# A nanobody against UDP-N-acetylglucosamine pyrophosphorylase

The target is UDP-N-acetylglucosamine pyrophosphorylase from the Terrabacteria group, possibly a single domain of it: MHIGNFVEIKKSRLGRETKVGHFSYLGDATIGRNVNIGAGTITCNYDGVQKHPTFIGDDAFIGSDSMLIAPVRIGARAITGAGSVVNHDVPPDMLAVGAPARLRAKKR

The starting nanobody is: QVQLQESGGGLVQAGGSLRLSCAAAGRTSSIHSVGWFRQAPGKEREFVGTMDWSDGSTYYADSVKGRFIISRDNAKNTVYLQMNSLKPEDTAVYYCAALVRFPGGDGMGKYWGQGTQVTVSS

Here is the predicted structure of the unmutated complex.
């Protein structure tokens, strides 16, 4: 597991081989193994009233500058595009892109 | 709750230097760290470097390490990005951002400045 500089992690669990990019905040998050959390990623876990959880499945790739609007579940091997605002669950193996994010099939 | 304003951008020849400023206002005592990012036309925003607000420690992306220096003036709540030995590929809009703690430890937010254009001509 590799944690970048200037990262804040609260009330969260991170699996083996997961990497967290610099300048990121993870709160109330349960994150699987071998996940990439891009630099500048924020779990938006507080709505002004209460905190909400974020779940990220194994092998997911969270693009730089992603904003994850809790409560949210990002499925295994899912990808968020850089700069995305993810305000709905992302199924396993899917791509979510945009602000607000929209689902797409992953393409190579 | 935190407002950021960049300044100091402009046109400079390759090999030259510029100093960018990021002035912070508002609840500056709640700042965790300040980061610099840049975005060239047609490219994704990329991380440049960051500074811890409490102890001033810094970290830089490999592409700028040794050429860019982040510093801070505590009295003015201002973070600087000194850019030396500039190259055409450093041309981008530069943004500062702050990670800020919410009251009561209820999470963090990210706040951005408006950006300042840096153009490096050959």
């Amino acid at each position: 597991m590799h944690i970048g500089n200037f990262v804040e992690i609260k009330k969260s669990r991170l699996g083996r081989e997961t990497k967290v990019g610099h300048f990121s905040y993870l709160g109330d998050a349960t994150i699987g193994r071998n996940v990439n959390i891009g630099a500048g990623t924020i779990t938006c876990n507080y709505d002004g009233v209460q905190k909400h959880p974020t779940f990220i499945g194994d092998d997911a790739f969270i693009g730089s500058d992603s904003m994850l609007i809790a409560p949210v579940r990002i499925g295994a091997r899912a990808i968020t595009g850089a700069g995305s605002v993810v305000n709905h669950d992302v199924p396993p193996d899917m791509l979510a892109v945009g602000a607000p994010a929209r689902l797409r099939a992953k393409k190579r | 709750q935190v407002q950021l304003q960049e300044s100091g951008g402009g046109l400079v020849q390759a090999g030259g230097s510029l100093r960018l400023s990021c002035a912070a206002a508002g609840r500056t005592s709640s700042i965790h760290s300040v980061g610099w990012f840049r975005q060239a036309p047609g490219k994704e925003r990329e991380f440049v470097g960051t500074m811890d607000w409490s102890d001033g420690s810094t970290y830089y992306a490999d592409s700028v390490k040794g050429r860019f220096i982040i510093s801070r003036d505590n009295a003015k709540n201002t973070v600087y990005l000194q850019m030396n030995s500039l190259k055409p590929e450093d041309t981008a809009v530069y943004y500062c951002a702050a990670l800020v703690r919410f009251p009561g430890g209820d999470g963090m937010g990210k706040y951005w400045g408006q950006g300042t254009q840096v153009t490096v001509s050959s």

Numbering runs sequentially along each chain, without an antibody scheme. Residues belong to the nanobody unless marked as the target's. All structures are computed, and every statement about binding is a prediction from a modeled interface rather than a measurement.

The site spans strands and loops. An aromatic patch of target F6, H22 and F23 meets side chains from the framework and all three CDRs. CDR3 also reaches target Y25, I42 and Y46, along with the charged target residues E8, K10, K51 and D65.

1. The candidate is D52Y+S57Y+G105D. In CDR2, D52 rests on target F6 and S57 grazes it, while G105 in CDR3 just reaches target K10 and K51. Predicted binding is weaker, so the starting sequence remains the working design. No reliable pose emerges to show which change is responsible.

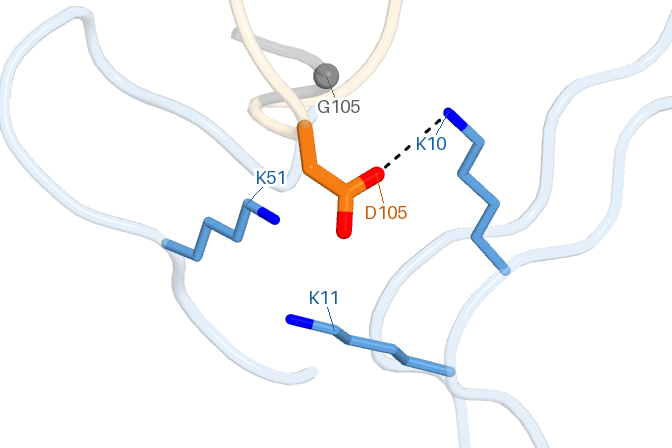
G105D is shown with target K10, K11 and K51, with the old side chain gray, the new one orange and target residues blue. Throughout, dashed lines are the polar contacts of just the one model drawn; some don't hold up in repeat predictions, and the text doesn't count them.

2. T50A+D52Y+M108L alters two CDR2 residues lying against target F6 and a CDR3 methionine lying against target E8 and Y25. The combination is predicted to stabilize the complex and becomes the working design. A50 touches both target F6 and F23, Y52 adds a hydrogen bond to the backbone of target F6, and L108 keeps the methionine's partners. A better nonpolar fit on the aromatic patch may outweigh a new approach of like charges, R101 and target K10.

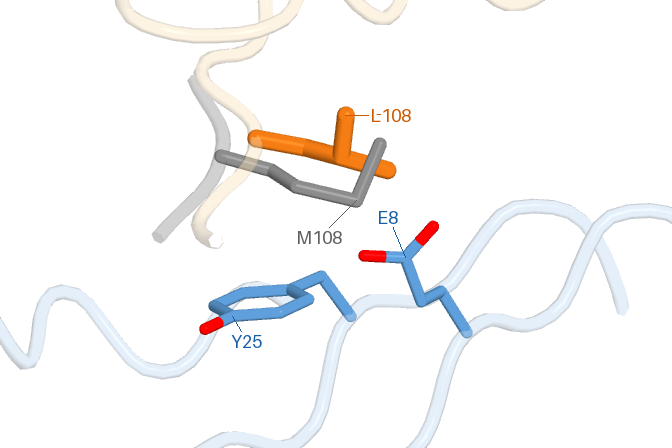
M108L is shown with target E8 and Y25.

3. Y52I+R101K+K110T replaces three residues with polar contacts. Y52 bonds to the backbone of target F6, and R101 pairs with target E8. K110 forms a salt bridge with target D65, bonds to the backbone of target G40 and leans on target I42. By the model, this candidate is far less likely to bind, and it is dropped. Its placement is uncertain, though shorter or differently shaped side chains could plausibly break several of these bonds at once.

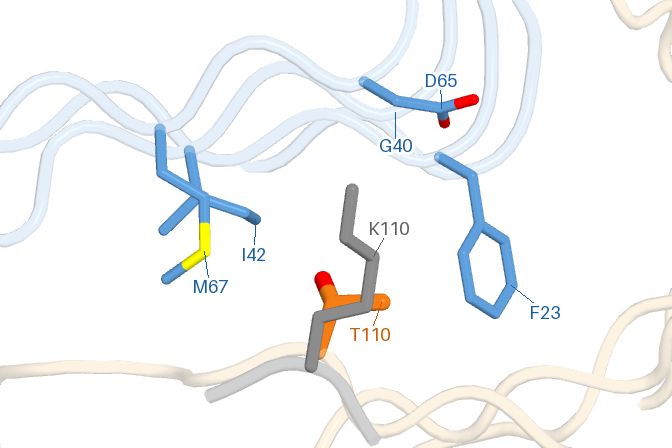
K110T is shown with target F23, G40, I42, D65 and M67.

4. In H32N+S57Y+K110S, the outgoing H32 of CDR1 skims target E8, S57 skims target F6, and K110 engages target G40, I42 and D65. Predicted binding is improved, and all three changes are kept. Y57 now lies against target F6, S110 retains only target I42, and N32 has no lasting partner. F37 gains target A39 and F102 gains target Y46, while Y52 loses its backbone hydrogen bond. The added aromatic packing may compensate for the lost polar bonds.

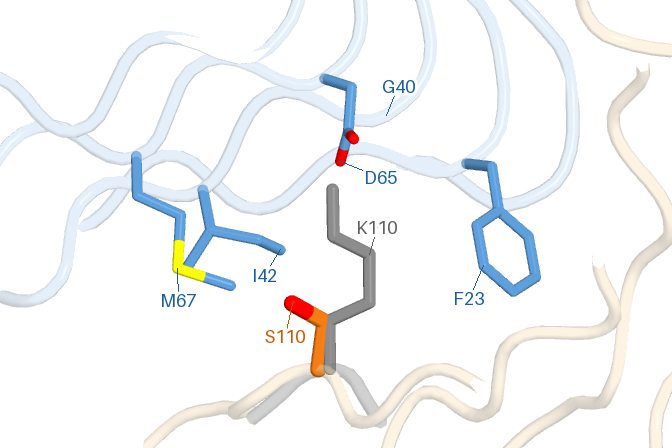
K110S is shown with target F23, G40, I42, D65 and M67.

5. G35D+Y52R+G105R introduces three charges. G35 of CDR1 sits at the edge of target F23, Y52 covers target F6, and G105 brushes target K10. Predicted binding is much weaker, and the working design stands. The model finds no convincing arrangement, perhaps because charged groups at 35 and 52 would have to shed water against nonpolar rings.

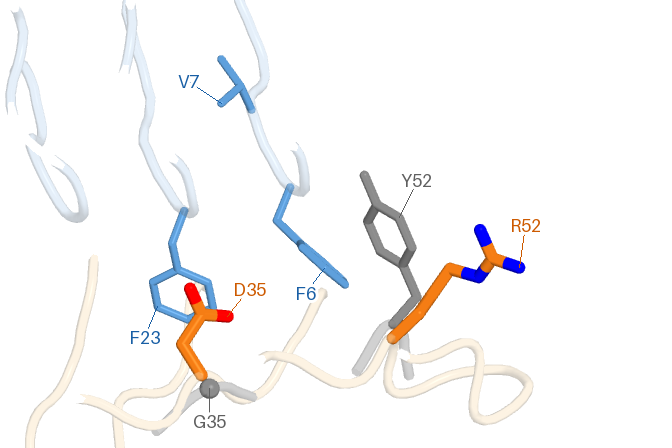
Y52R and G35D are overlaid on the working design's pose beside target F6, V7 and F23.

6. G105D alone replaces the glycine that brushes target K10. It is predicted to destabilize the complex greatly and is not kept. An acid near a lysine might seem favorable, and without a dependable pose the contacts cannot explain the loss in this version of CDR3.

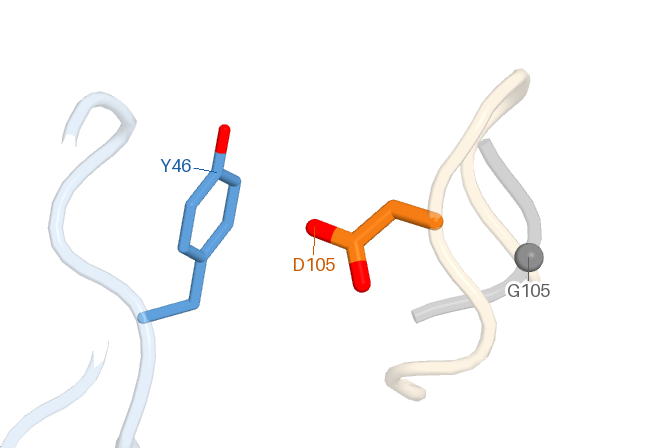
G105D is overlaid on the working design's pose beside target Y46.

7. The candidate G35H+L99D+F102W+D106V changes CDR1 and CDR3. G35 borders target F23, L99 presses against that ring, F102 meets target Y46, and D106 forms salt bridges with target K10 and K51. Predicted binding is sharply reduced, and the changes are discarded. No clear pose results. Likely costs include a charge beside target F23, crowding at 35 and removal of the lysines' acidic partner.

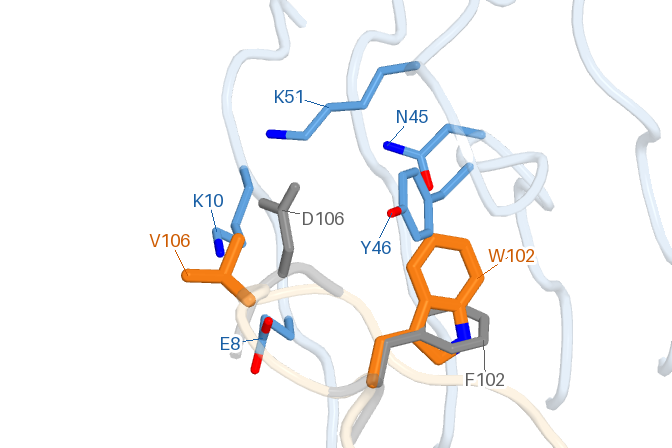
D106V and F102W are overlaid on the working design's pose beside target E8, K10, N45, Y46 and K51.

8. S33D+L99Y+D106N replaces a CDR1 serine on target F6, the leucine on target F23 and the aspartate paired with target K10 and K51. The model makes this candidate less likely to bind, so it is set aside. The nanobody adopts a different pose: D33 pairs with target R77, Y99 touches that arginine and hydrogen-bonds to target D93, and N106 has no stable contact. The move suggests a poorer match to the original site.

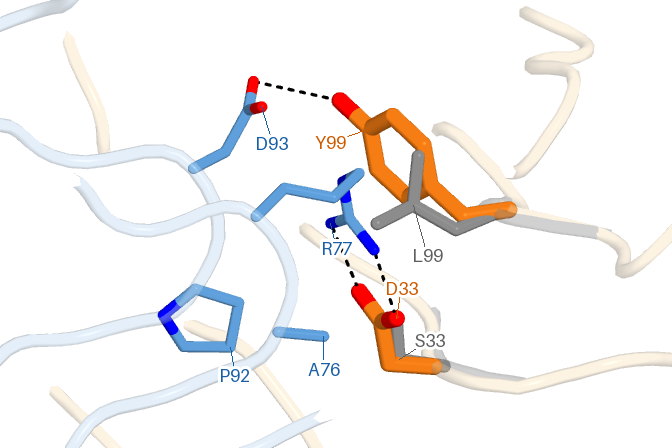
L99Y and S33D are shown with target A76, R77, P92 and D93, with the working design overlaid on the candidate's pose.

9. S33M lengthens the small side chain that touches target F6. Predicted binding is far weaker, and serine stays. M33 reaches both target F6 and F23, and L99 gains target I42, so the contacts do not account for the result. Methionine may be too large to fit here without strain.

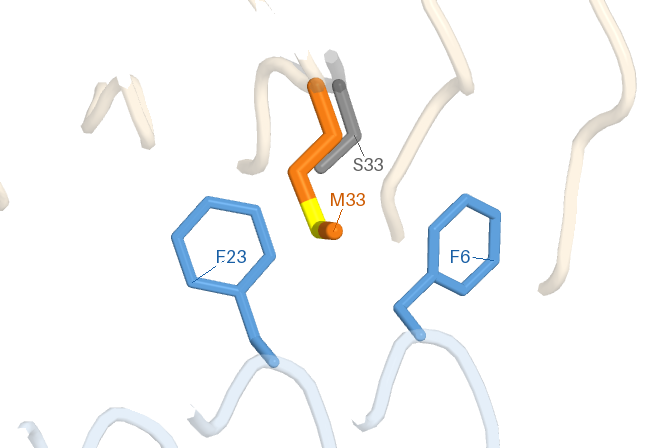
S33M is shown with target F6 and F23.

10. G35F puts a ring where glycine makes only glancing contact with target F23. The change is predicted to destabilize the complex severely and is rejected. There is no trustworthy pose. Since the candidates with aspartate and histidine here also fare badly, position 35 probably has little room for a side chain.

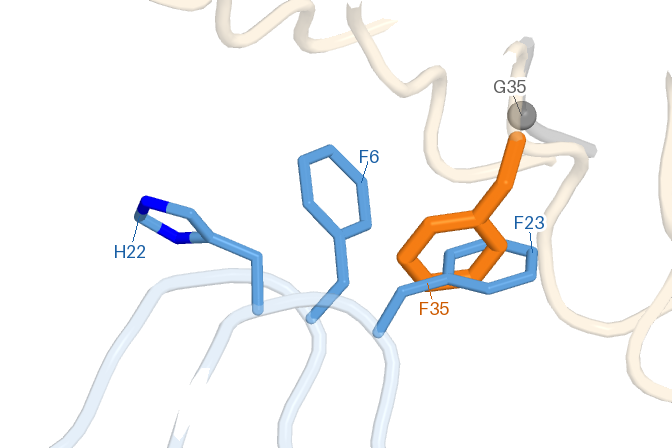
G35F is overlaid on the working design's pose beside target F6, H22 and F23.

11. S33A removes the hydroxyl from the serine against target F6. Predicted binding is stronger, and A33 joins the working design. Alanine keeps the contact with target F6, although F102 loses its hold on target Y46. Taken with the methionine and aspartate candidates, this suggests that position 33 suits a residue both small and nonpolar.

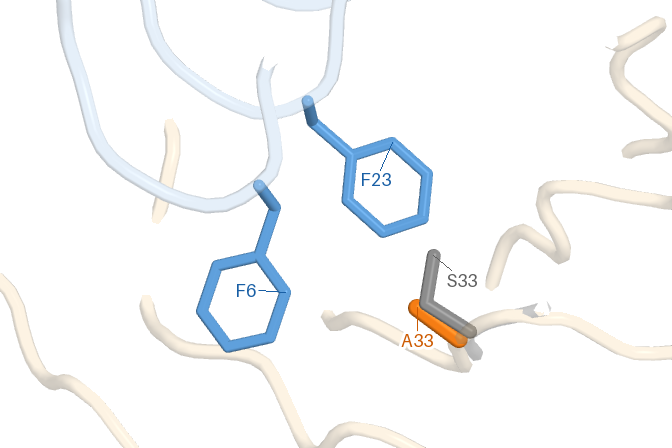
S33A is shown with target F6 and F23.

12. A33M+A50M+A98W enlarges three alanines. A33 touches target F6, A50 touches target F6 and F23, and A98 in CDR3 only skirts target F23. This candidate is much less likely to bind, by the model, and the alanines remain. It has no well-defined pose, and the added bulk may keep the nanobody from seating on the aromatic patch.

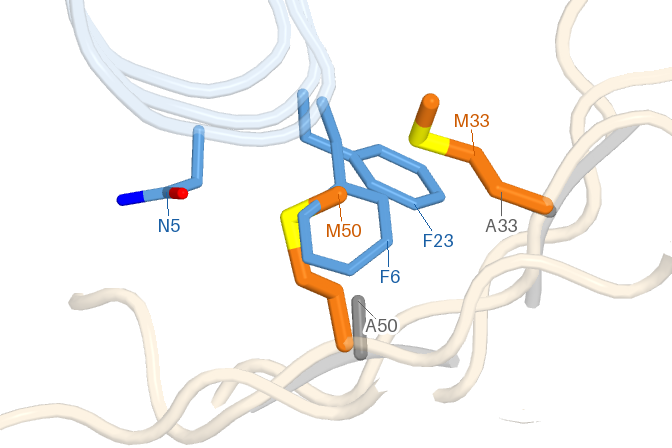
A50M and A33M are overlaid on the working design's pose beside target N5, F6 and F23.

13. F102V+G105D+G109Q+S110K lies wholly within CDR3. F102 and G109 have no persistent target partners, G105 brushes target K10, and S110 touches target I42. Predicted binding is greatly improved, making this the working design. V102 and D105 meet target Y46, D105 forms a salt bridge with target K51, and Q109 grazes target I42, C44 and M67. K110 recovers its bonds to target G40 and D65. Elsewhere, D106 gains a backbone hydrogen bond to target K10, while A33 loses contact with target F6 and R45 loses its salt bridge with target D65. Because G105D alone is harmful in candidate 6, its value seems to depend on the surrounding residues, and no single change can take the credit.

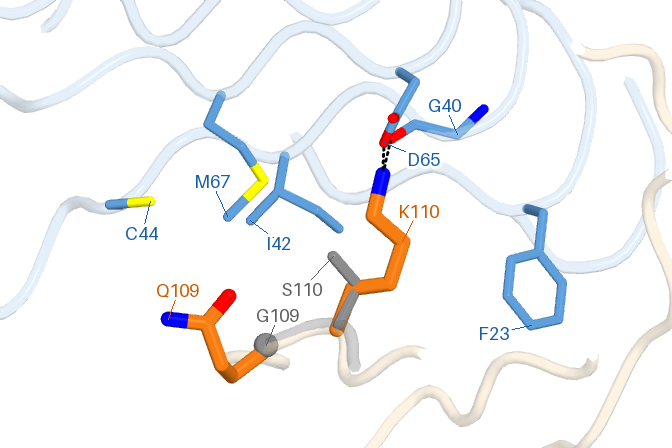
S110K and G109Q are shown with target F23, G40, I42, C44, D65 and M67.

14. D106E adds a methylene to the acid that pairs with target K51 and makes a backbone hydrogen bond to target K10. Predicted binding is reduced, so aspartate is retained. E106 still pairs with target K51 and now touches target Y46, while D105 gives up both of those partners for target K10. The longer side chain appears to displace its neighbor into a less favorable arrangement.

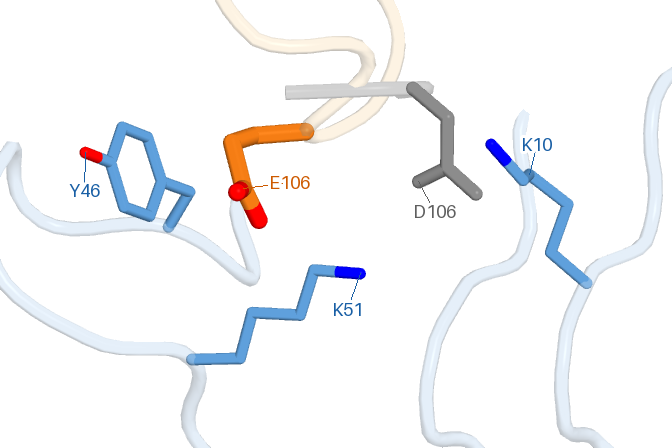
D106E is shown with target K10, Y46 and K51.

15. A50T+Y52K+D105G restores two starting residues and adds a lysine. A50 contacts target F6 and F23, Y52 covers target F6, and D105 engages target Y46 and K51. The set is predicted to destabilize the complex strongly and is not adopted. No pose is secure, but poorer packing on target F6 and the loss of a salt bridge could both contribute.

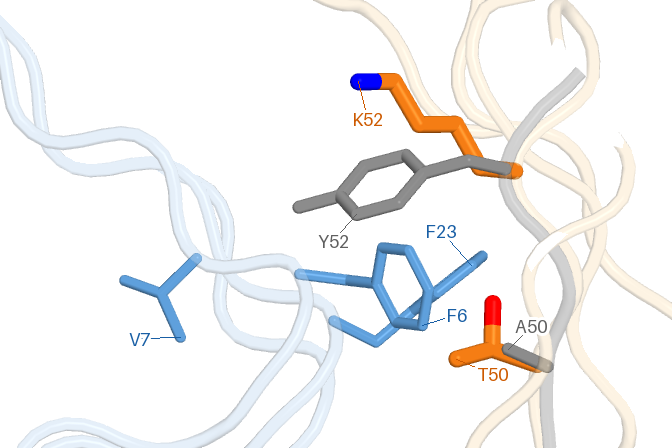
A50T and Y52K are shown with target F6, V7 and F23.

16. Y57V+Y59N+L99F+D105G spans CDR2 and CDR3. Both tyrosines contact target N5 and F6, and Y59 also reaches target H22. L99 rests on target F23, and D105 engages target Y46 and K51. Predicted binding is much weaker, and the working design is retained. The model cannot place this candidate reliably. Stripping two rings from around target F6 is a plausible cost, though it cannot be separated from the CDR3 changes.

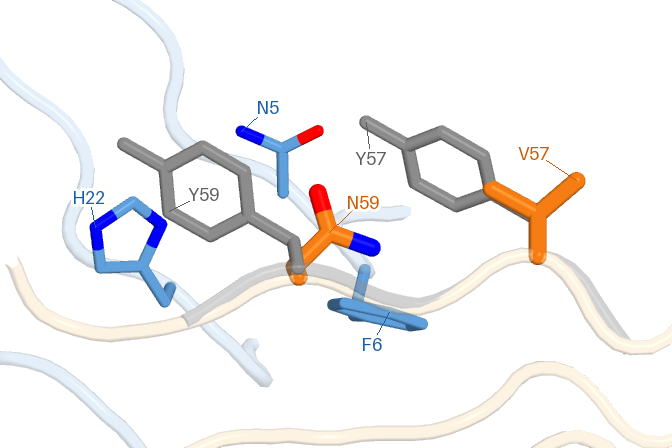
Y59N and Y57V are overlaid on the working design's pose beside target N5, F6 and H22.

The best design overall is candidate 13, which carries H32N+S33A+T50A+D52Y+S57Y+F102V+G105D+M108L+G109Q relative to the start. Its predicted binding is far stronger than that of the starting nanobody, and its interface is modeled with confidence.

Its sequence is: QVQLQESGGGLVQAGGSLRLSCAAAGRTSSINAVGWFRQAPGKEREFVGAMYWSDGYTYYADSVKGRFIISRDNAKNTVYLQMNSLKPEDTAVYYCAALVRVPGDDGLQKYWGQGTQVTVSS

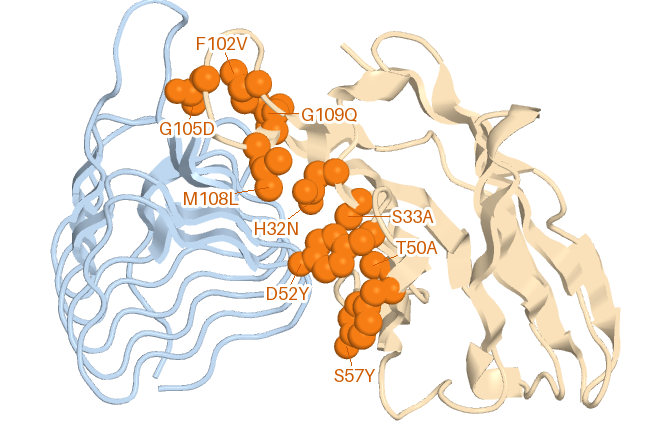
The whole final complex is shown with the target pale blue, the nanobody pale orange and the side chains that differ from the start as orange spheres.

Against this target, the predictions favor a close, largely nonpolar cover for target F6, H22 and F23. The rings of F37, F47, Y52, Y57 and Y59 supply it together with A50, A97 and L99. Small residues suit the positions beside them, with single changes supporting alanine at 33 and glycine at 35.

Around that patch, the predictions favor matched charges: R101 for target E8, D105 and D106 for target K51, and K110 for target D65, which also takes a hydrogen bond from W112. V102 and L108 provide aliphatic surfaces for target Y46 and Y25. D105 is favored only in the company of the other CDR3 changes, so that loop is best treated as a unit.

The predictions argue against bulk at 33 and 35 and against a longer acid at 106. Less directly, since the evidence comes from combined changes, they also argue against adding charges over the aromatic patch or removing the tyrosines around target F6.